Client: What surface of the target does this antibody Fv cover?

Consultant: An acidic helix face and its neighbouring strand and loops, on a KHA domain-containing protein from asterids. All structures and outcomes here are predicted, not measured.

Client: The target sequence is: MMAEKAYKRKCTVYPFHPWDRKDNTKHGVVLWVPHSIEALVESAVEHLKVSMDSFLFLTEDAAKILDVNMICDNQKLYLITESQ

The starting Fv is: VH: EVQLQESGPSLVKPSQTLSLTCSVTGDSVTSGFWSWIRKFPGNKLEYMGYIFFDGSTGYHPSLKSRISITRDTSKNQHYLQLSSVTTEDTATYYCANNKGSYWGEGTLVTVSA VL: DIVLTQSPATLSVTPGDSVSLSCRASQSVGDFLHWYQQKSHESPRLLIKYATTLESGIPSRFSGSGSGTDFTLSINSVETEDFGMYFCQQKLSPPATFGGGTKLEIK

Predicted starting complex, target first:
């Protein structure tokens, strides 16, 4: 039961820096939160249909998310390349 | 077009280390998310582990003490090492990108005295 | 580990038949469920990603449905090149796991 609740979290992932001017044509996607950051990156890249070499999730305050256990249910995340 | 090719010995003795190379063409090994999968006799597939964009790795828990996945960016290759092999490690070994859209041809490795 | 149970183990059909293959997960995998085909002496071929999304280059007679624990791969009008093994895979929770496979064979 506890493990199933951990895997039932959803987040919304946007393909831009949280402090950049938002583009009306680039909406976020709602994703299930998997058990690893690597799996979340792969899912986000696929569902957002982006081509990126290096990936990093930021919170709205531009803090790095390194562990899926730090992601709250319904949290907004921002997927960027490290060179942005 | 992305192409993957496994290479390495086809026969390994018990207790030795199995070492395989995946050569990547058509994409950079540092921009990919790469994995190793093996298929046992009887059509059972096992996801062994991966190497991520930043060089970090994740391994199947049953293999964690014996497995290493590494890469060499200058050769555009990534590698599988599996130590202390037994006959139960006899399988066809595949490299693939992690999402599974490109696979190598696979290489049969037999572990036998 | 998340166990994926595929049924039936073997499905015998005539070309032109429409078929459905089942994959059931021991716990929810969300949409992190992928389908592969593997023919004799070939590498696995990704068919469906994230439960329902058709991989580029895969014929539209293949489709996927389901979410959570119950998933289906459908083949509308089986062709002779479709015979072989079909595997589901989950990648929500480590370790990533495969189902035991369904063999699609000619009747």
């Amino acid at each position: 039961m506890m493990a199933e609740k951990a895997y039932k979290r959803k987040c919304t992932v946007y393909p831009f820096h949280p402090w950049d001017r938002k583009d009306n044509t680039k909406h976020g996607v709602v994703l299930w939160v998997p058990h690893s950051i690597e799996a979340l990156v792969e899912s986000a890249v696929e569902h957002l249909k982006v081509s990126m070499d290096s990936f990093l999730f930021l919170t709205e305050d531009a803090a790095k998310i390194l562990d899926v256990n730090m992601i709250c249910d319904n949290q907004k995340l921002y997927l960027i390349t490290e060179s942005q | 077009e992305v192409q993957l090719q496994e290479s390495g010995p086809s026969l390994v003795k018990p207790s030795q280390t199995l070492s395989l190379t995946c050569s990547v063409t058509g994409d950079s090994v540092t921009s990919g998310f790469w994995s190793w999968i093996r298929k046992f006799p009887g059509n059972k597939l096992e996801y062994m582990g991966y190497i991520f964009f930043d060089g970090s790795t994740g391994y199947h828990p049953s293999l964690k003490s014996r497995i290493s996945i590494t890469r060499d960016t200058s050769k555009n290759q990534h590698y599988l090492q599996l130590s202390s092999v037994t006959t139960e490690d006899t399988a066809t070994y595949y490299c693939a990108n992690n999402k599974g859209s490109y696979w190598g041809e696979g290489t049969l490795v037999t572990v036998s005295a | 580990d998340i166990v994926l149970t595929q049924s039936p183990a073997t499905l015998s059909v005539t070309p032109g038949d429409s078929v459905s293959l089942s994959c059931r997960a021991s716990q929810s995998v969300g949409d992190f469920l992928h389908w592969y085909q593997q023919k004799s002496h070939e590498s696995p071929r990704l068919l469906i990603k994230y439960a329902t999304t058709l991989e580029s280059g895969i014929p539209s007679r293949f489709s996927g449905s389901g979410s959570g624990t119950d998933f289906t791969l459908s083949i509308n009008s089986v062709e002779t090149e479709d015979f072989g093994m079909y595997f589901c895979q989950q990648k929500l929770s480590p370790p990533a796991t495969f189902g035991g496979g369904t063999k699609l064979e000619i009747k």

Consultant: Numbering is sequential along each chain. Binder residues are marked heavy-chain or light-chain; the rest are the target's. Each trial is compared with the template, the best design so far, and its swaps carry forward only if it scores above.

Client: The first trial combines heavy-chain Phe53Tyr, heavy-chain Lys99Arg and light-chain Tyr50Phe. The old residues meet, respectively, Phe55; Glu42 and Glu46; and Ser43, Glu46 and His47.

Consultant: It scores above the start and becomes the template. Heavy-chain Tyr53 adds Ser54 packing and a hydrogen bond to the Phe55 backbone, plausibly through its hydroxyl. Light-chain Phe50 also reaches Glu42, while heavy-chain Arg99 lacks the Glu46 salt bridge here. No swap can be credited alone.

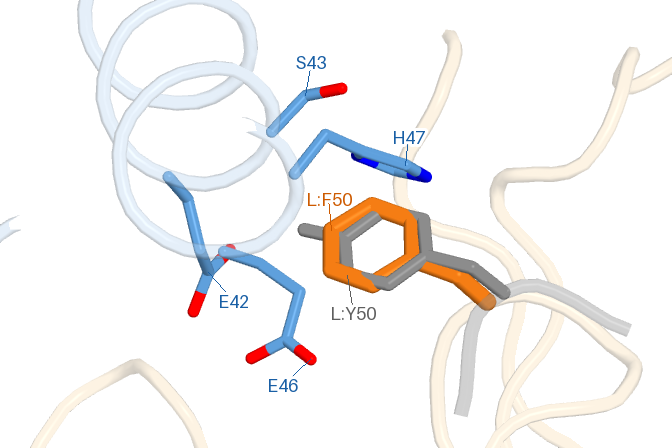
Light-chain Tyr50Phe beside Glu42, Ser43, Glu46 and His47, with the old side chain gray, the new orange and target residues blue. These views use one predicted model apiece and draw its polar contacts as dashes; the text goes by what most predictions agree on, which may be fewer bonds.

Client: What about heavy-chain Phe33Lys and Tyr53Asn? One ring lies against Glu38 and Glu42, the other against Ser54 and Phe55.

Consultant: That scores far below the template, with no reliable placement. Lysine complements the glutamates' charge, but losing two packing rings probably costs more.

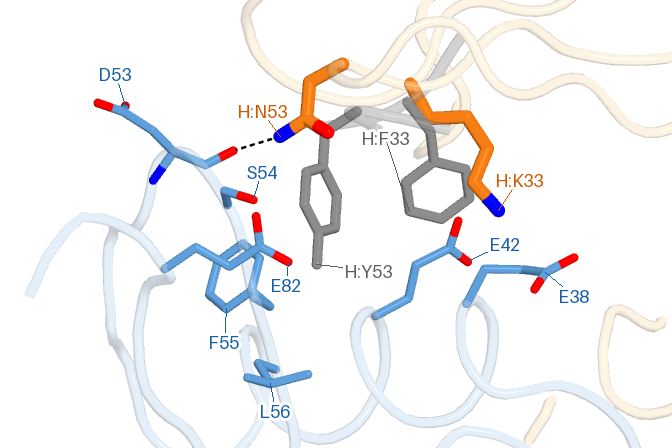
Heavy-chain Phe33Lys and Tyr53Asn with Glu38, Glu42, Ser54 and Phe55.

Client: And heavy-chain Ser31Asn with light-chain Lys91Arg? The serine grazes Met52 and Asp53; the lysine salt-bridges Glu42.

Consultant: The pair scores below the template. The bridge survives and the asparagine only brushes Asp53, but heavy-chain Arg99 loses its backbone hydrogen bond to Glu42. The bulkier arginine may disturb that shared site.

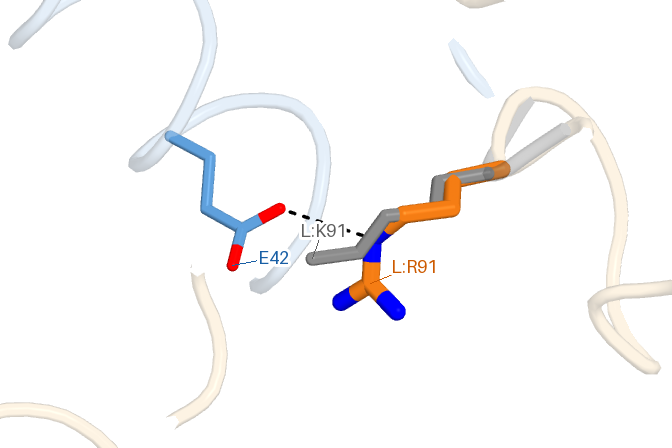
Light-chain Lys91Arg beside Glu42.

Client: Take light-chain Phe32Ile, Lys49Tyr and Phe50Gln. The first covers Trp32, Pro34, Ala39 and Ser43, the second salt-bridges Glu46, and the third lies along the helix.

Consultant: Together they score far below the template, and the binding mode is uncertain. Two broad rings and a charge pair go at once, so any could be responsible.

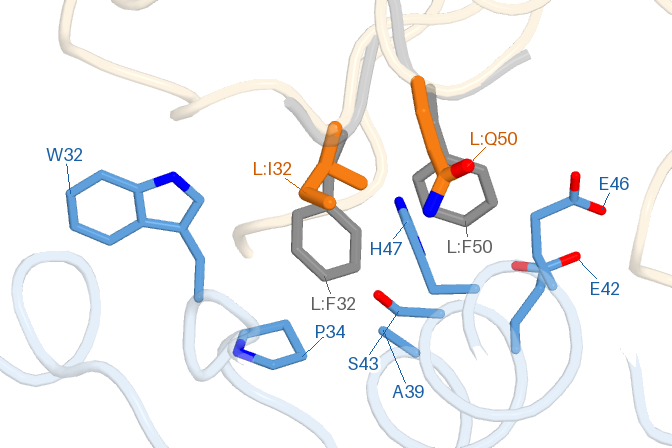
Light-chain Phe32Ile and Phe50Gln overlaid on the template's pose, near Trp32, Pro34, Ser43 and His47.

Client: How about heavy-chain Tyr50His and Tyr53Asn with light-chain Pro94Ala? The tyrosines hydrogen-bond to Glu38 and the Phe55 backbone, respectively; the proline rests on His35.

Consultant: This trial scores far below, without a dependable structure. The shorter side chains may fail to reach the tyrosines' partners.

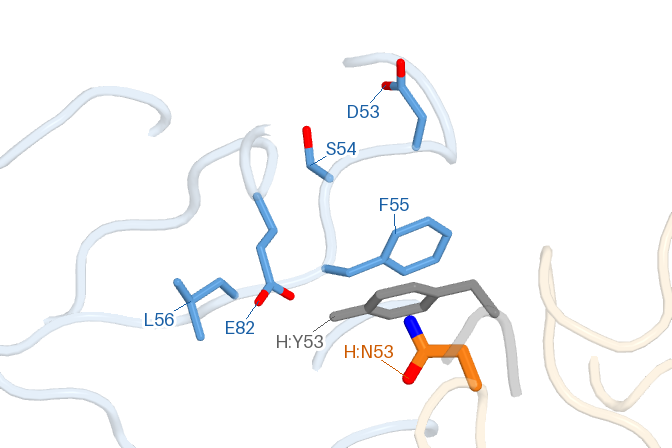
Heavy-chain Tyr53Asn near Asp53, Ser54 and Phe55.

Client: Suppose we make heavy-chain Gly32Ala with light-chain Ser28Thr and Gly30Arg. The originals only skim Asp53, Tyr7 and Trp32, in that order.

Consultant: The result scores far below the template and cannot be placed confidently. Such faint contacts don't explain it; the glycines may allow loop shapes or close approaches that side chains prevent.

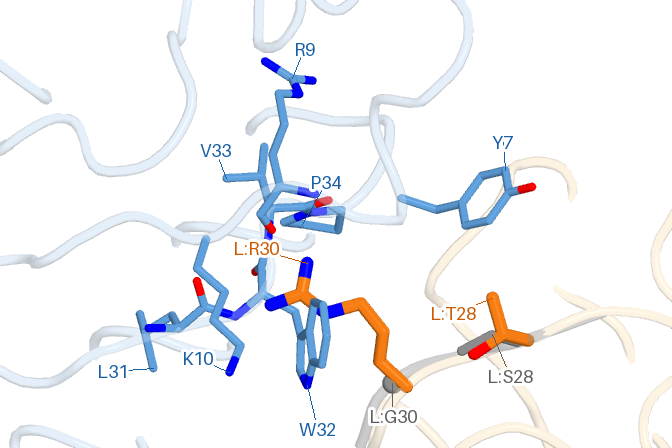
Light-chain Gly30Arg and Ser28Thr overlaid on the template's pose, near Tyr7 and Trp32.

Client: What of heavy-chain Thr30Pro and Tyr53Arg with light-chain Phe32His? The threonine brushes Asp53, the tyrosine holds Ser54 and Phe55, and the phenylalanine spans Trp32 to Ser43.

Consultant: They score far below, leaving the docking unresolved. Both rings give way to more polar groups, which probably pack less well, and proline may strain its loop.

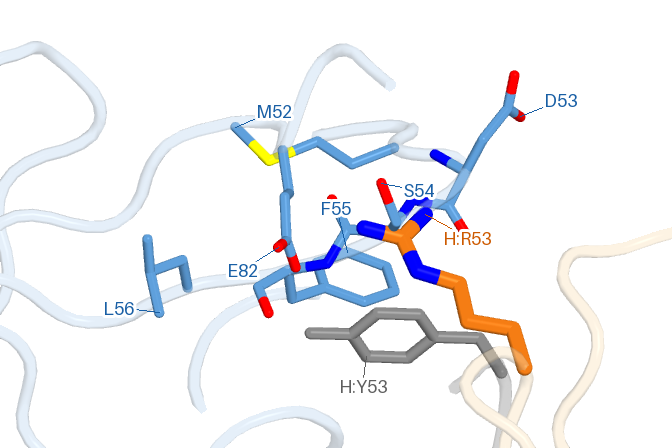
Heavy-chain Tyr53Arg overlaid on the template's pose, near Asp53, Ser54 and Phe55.

Client: And heavy-chain Gly32Arg with light-chain Lys49Ser? The glycine sits at the edge of Asp53; the lysine pairs with Glu46.

Consultant: Far below the template is where that scores, with no trustworthy complex. Serine cannot form the salt bridge, and arginine may not fit the glycine's space.

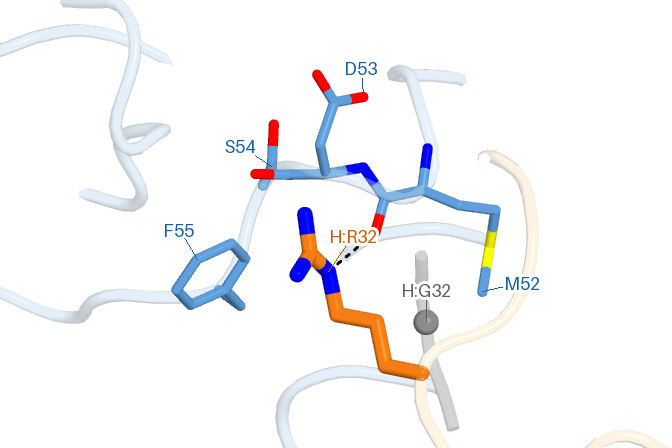
Heavy-chain Gly32Arg near Met52, Asp53 and Phe55.

Client: Consider light-chain Phe50Val and Leu92Asp. The ring contacts Glu42, Ser43, Glu46 and His47; the leucine touches Pro34 and shares a backbone hydrogen bond with His35.

Consultant: This scores far below, and its orientation is doubtful. Valine likely covers too little helix, while aspartate would put charge against nonpolar Pro34.

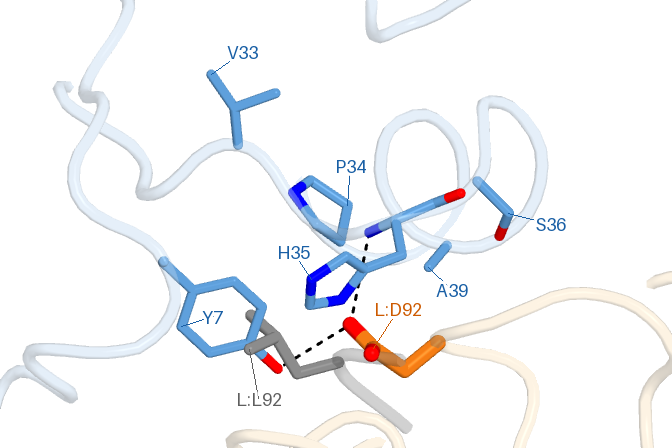
Light-chain Leu92Asp near Val33, Pro34 and His35.

Client: What about light-chain Leu92Phe and Pro94Asp, where the old residues pack against Pro34 and His35, respectively?

Consultant: The combination scores above the template and replaces it. Light-chain Phe92 spreads over Val33, Pro34 and His35, keeping the backbone bond, while light-chain Asp94 merely grazes Ser36. Heavy-chain Phe52 also regains a Val41 contact. Wider nonpolar packing is a plausible cause, though neither swap is isolated.

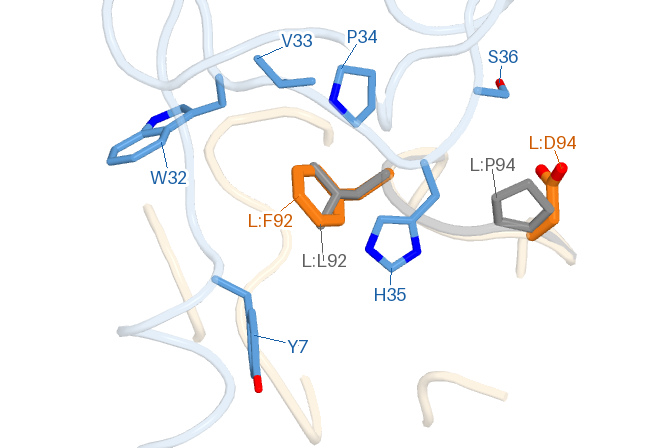
Light-chain Leu92Phe and Pro94Asp with Val33, Pro34, His35 and Ser36.

Client: And light-chain Asp31Ser with Lys49His? The aspartate now hydrogen-bonds to His47, and the lysine still bridges to Glu46.

Consultant: Those score far below the new template, with no settled binding position. Both replacements are shorter and largely uncharged, so both polar links may be lost.

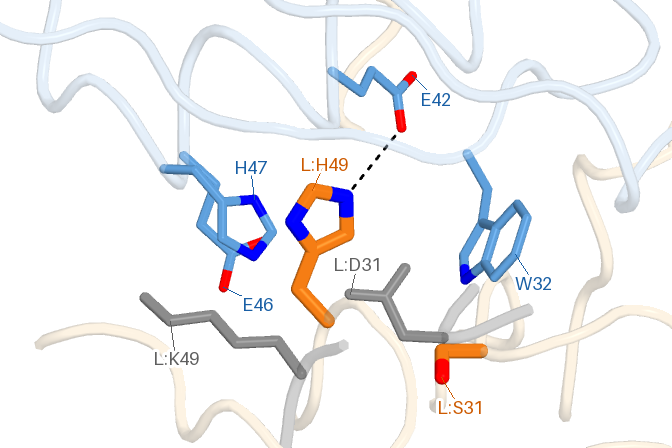
Light-chain Lys49His and Asp31Ser near Glu46 and His47.

Client: How do heavy-chain Phe52Asp and Ser56Tyr fare? The ring packs against Glu38 and Val41; the serine just reaches Glu38.

Consultant: They score below the template. The aspartate gives up that packing and brings negative charge near Glu38, both probably unfavorable. The tyrosine adds little contact.

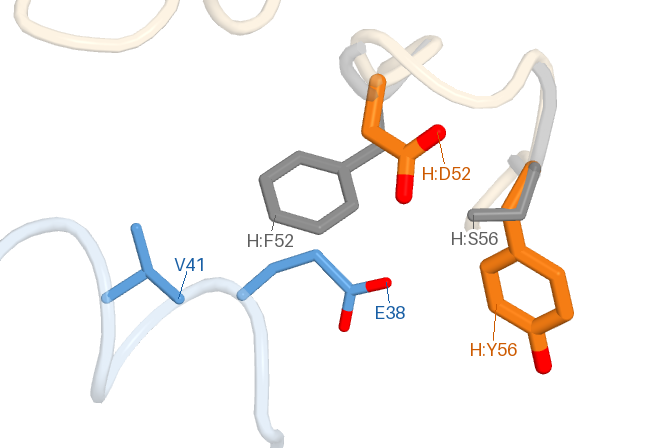
Heavy-chain Phe52Asp and Ser56Tyr beside Glu38 and Val41.

Client: Then take heavy-chain Phe52Arg, at that same site, with light-chain Phe92Trp, whose old ring covers Val33 through His35.

Consultant: It scores far below the template. Yet arginine salt-bridges Glu38 and tryptophan adds Trp32 packing. The original ring's packing on Glu38 and Val41 goes, as does light-chain Asp31's bond to His47, so the new contacts may come at the expense of overall fit.

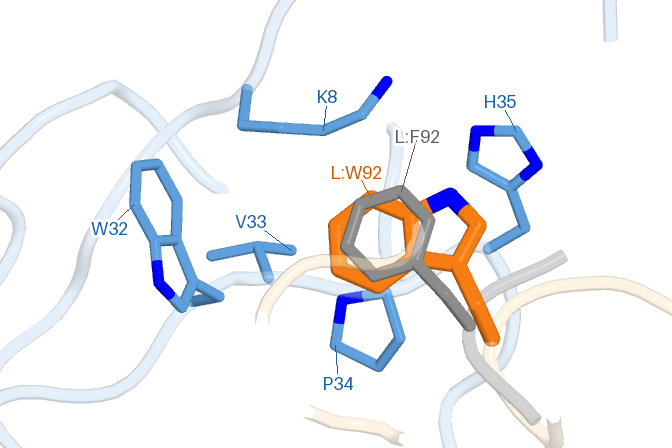
Light-chain Phe92Trp with Trp32, Val33, Pro34 and His35.

Client: What about heavy-chain Ser31Ala and Phe33Arg with light-chain Phe92Leu? The serine skims Asp53, the first ring lies on Glu38 and Glu42, and the second on Val33 through His35.

Consultant: The trio scores far below, without a convincing arrangement. Earlier templates tolerate that leucine, so suspicion falls mainly on heavy-chain Phe33Arg, which echoes the lysine trial.

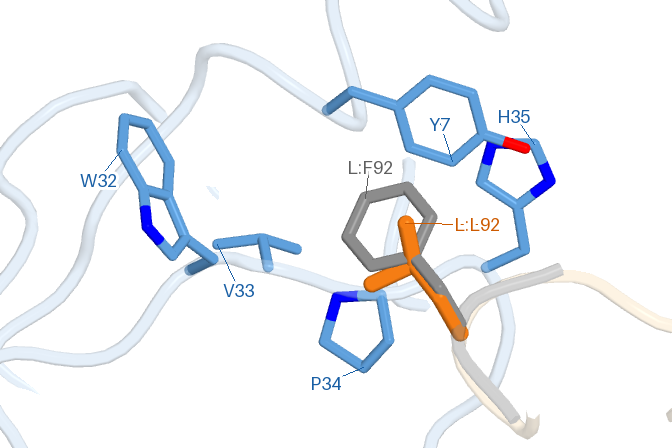
Light-chain Phe92Leu near Val33, Pro34 and His35.

Client: And heavy-chain Phe52Asp with Asn98Ser? The ring sits on Glu38 and Val41; the asparagine hydrogen-bonds to Glu42.

Consultant: This variant scores below the template. The aspartate finds no stable partner, the serine bonds to Glu38 instead, and heavy-chain Tyr50 loses its own bond there. Every replacement of heavy-chain Phe52 sacrifices its packing, which may be the common cost.

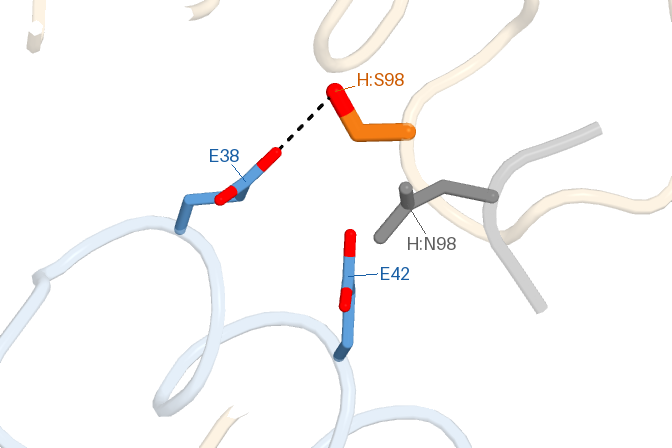
Heavy-chain Asn98Ser with Glu38 and Glu42.

Client: What about light-chain Ser28His and Ser93Gly? The first serine brushes Lys8; the second touches and hydrogen-bonds to His35.

Consultant: That scores above the template, and both swaps stay. The histidine packs against Lys8 and Trp32, and the glycine bonds to His35 through its backbone. Light-chain Asp94 now touches His35, and heavy-chain Ser56 hydrogen-bonds to Glu38. Added coverage and a more adaptable loop could both contribute.

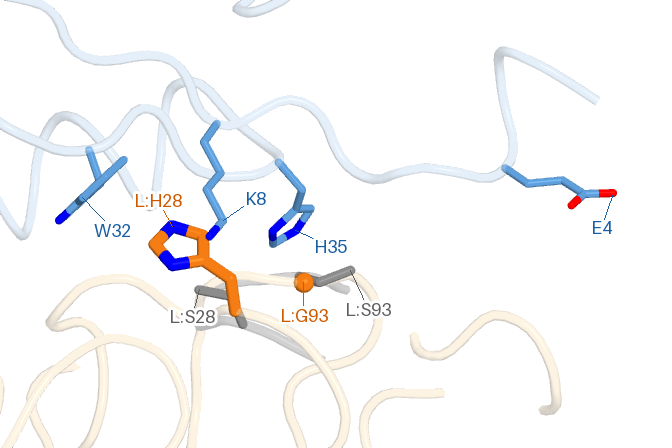
Light-chain Ser28His and Ser93Gly with Lys8, Trp32 and His35.

Client: Which design is best overall?

Consultant: That one, which scores far above the start and has a confidently predicted interface. It carries heavy-chain Phe53Tyr and Lys99Arg, plus light-chain Ser28His, Tyr50Phe, Leu92Phe, Ser93Gly and Pro94Asp.

Its sequence is: VH: EVQLQESGPSLVKPSQTLSLTCSVTGDSVTSGFWSWIRKFPGNKLEYMGYIFYDGSTGYHPSLKSRISITRDTSKNQHYLQLSSVTTEDTATYYCANNRGSYWGEGTLVTVSA VL: DIVLTQSPATLSVTPGDSVSLSCRASQHVGDFLHWYQQKSHESPRLLIKFATTLESGIPSRFSGSGSGTDFTLSINSVETEDFGMYFCQQKFGDPATFGGGTKLEIK

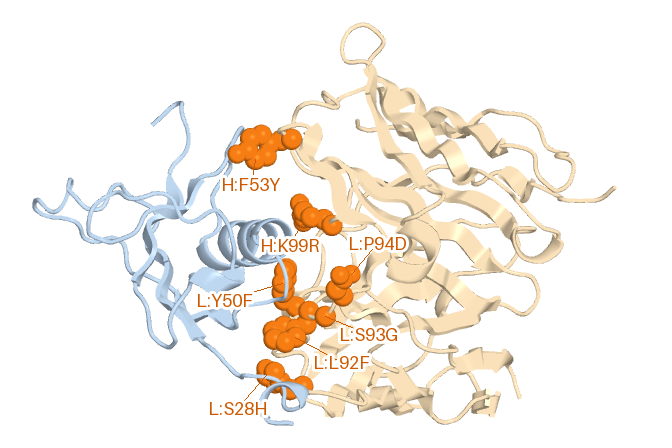
The whole final complex, target pale blue and binder pale orange, with side chains that differ from the start as orange spheres.

Client: So what does this target want from a binder?

Consultant: The predictions favor aromatic packing even on the acidic helix: heavy-chain Phe33 and Phe52 around Glu38, and light-chain Phe32 and Phe50 around Ser43. Further rings cover the flanks, with heavy-chain Tyr53 on Phe55, light-chain Phe92 on Val33 and Pro34, and light-chain His28 on Lys8 and Trp32.

The glutamates take specific polar partners: heavy-chain Tyr50 and Ser56 for Glu38, heavy-chain Asn98 and light-chain Lys91 for Glu42, and light-chain Lys49 and heavy-chain Arg99 for Glu46. Light-chain Asp31 bonds to His47, and the light-chain backbone at 92 and 93 holds His35.

The predictions disfavor trading rings for charged or smaller side chains, even when the charge is complementary. They also argue against replacing light-chain Lys49 or enlarging the glycines at heavy-chain 32 and light-chain 30. Because the swaps come in groups, each single-position preference remains an inference.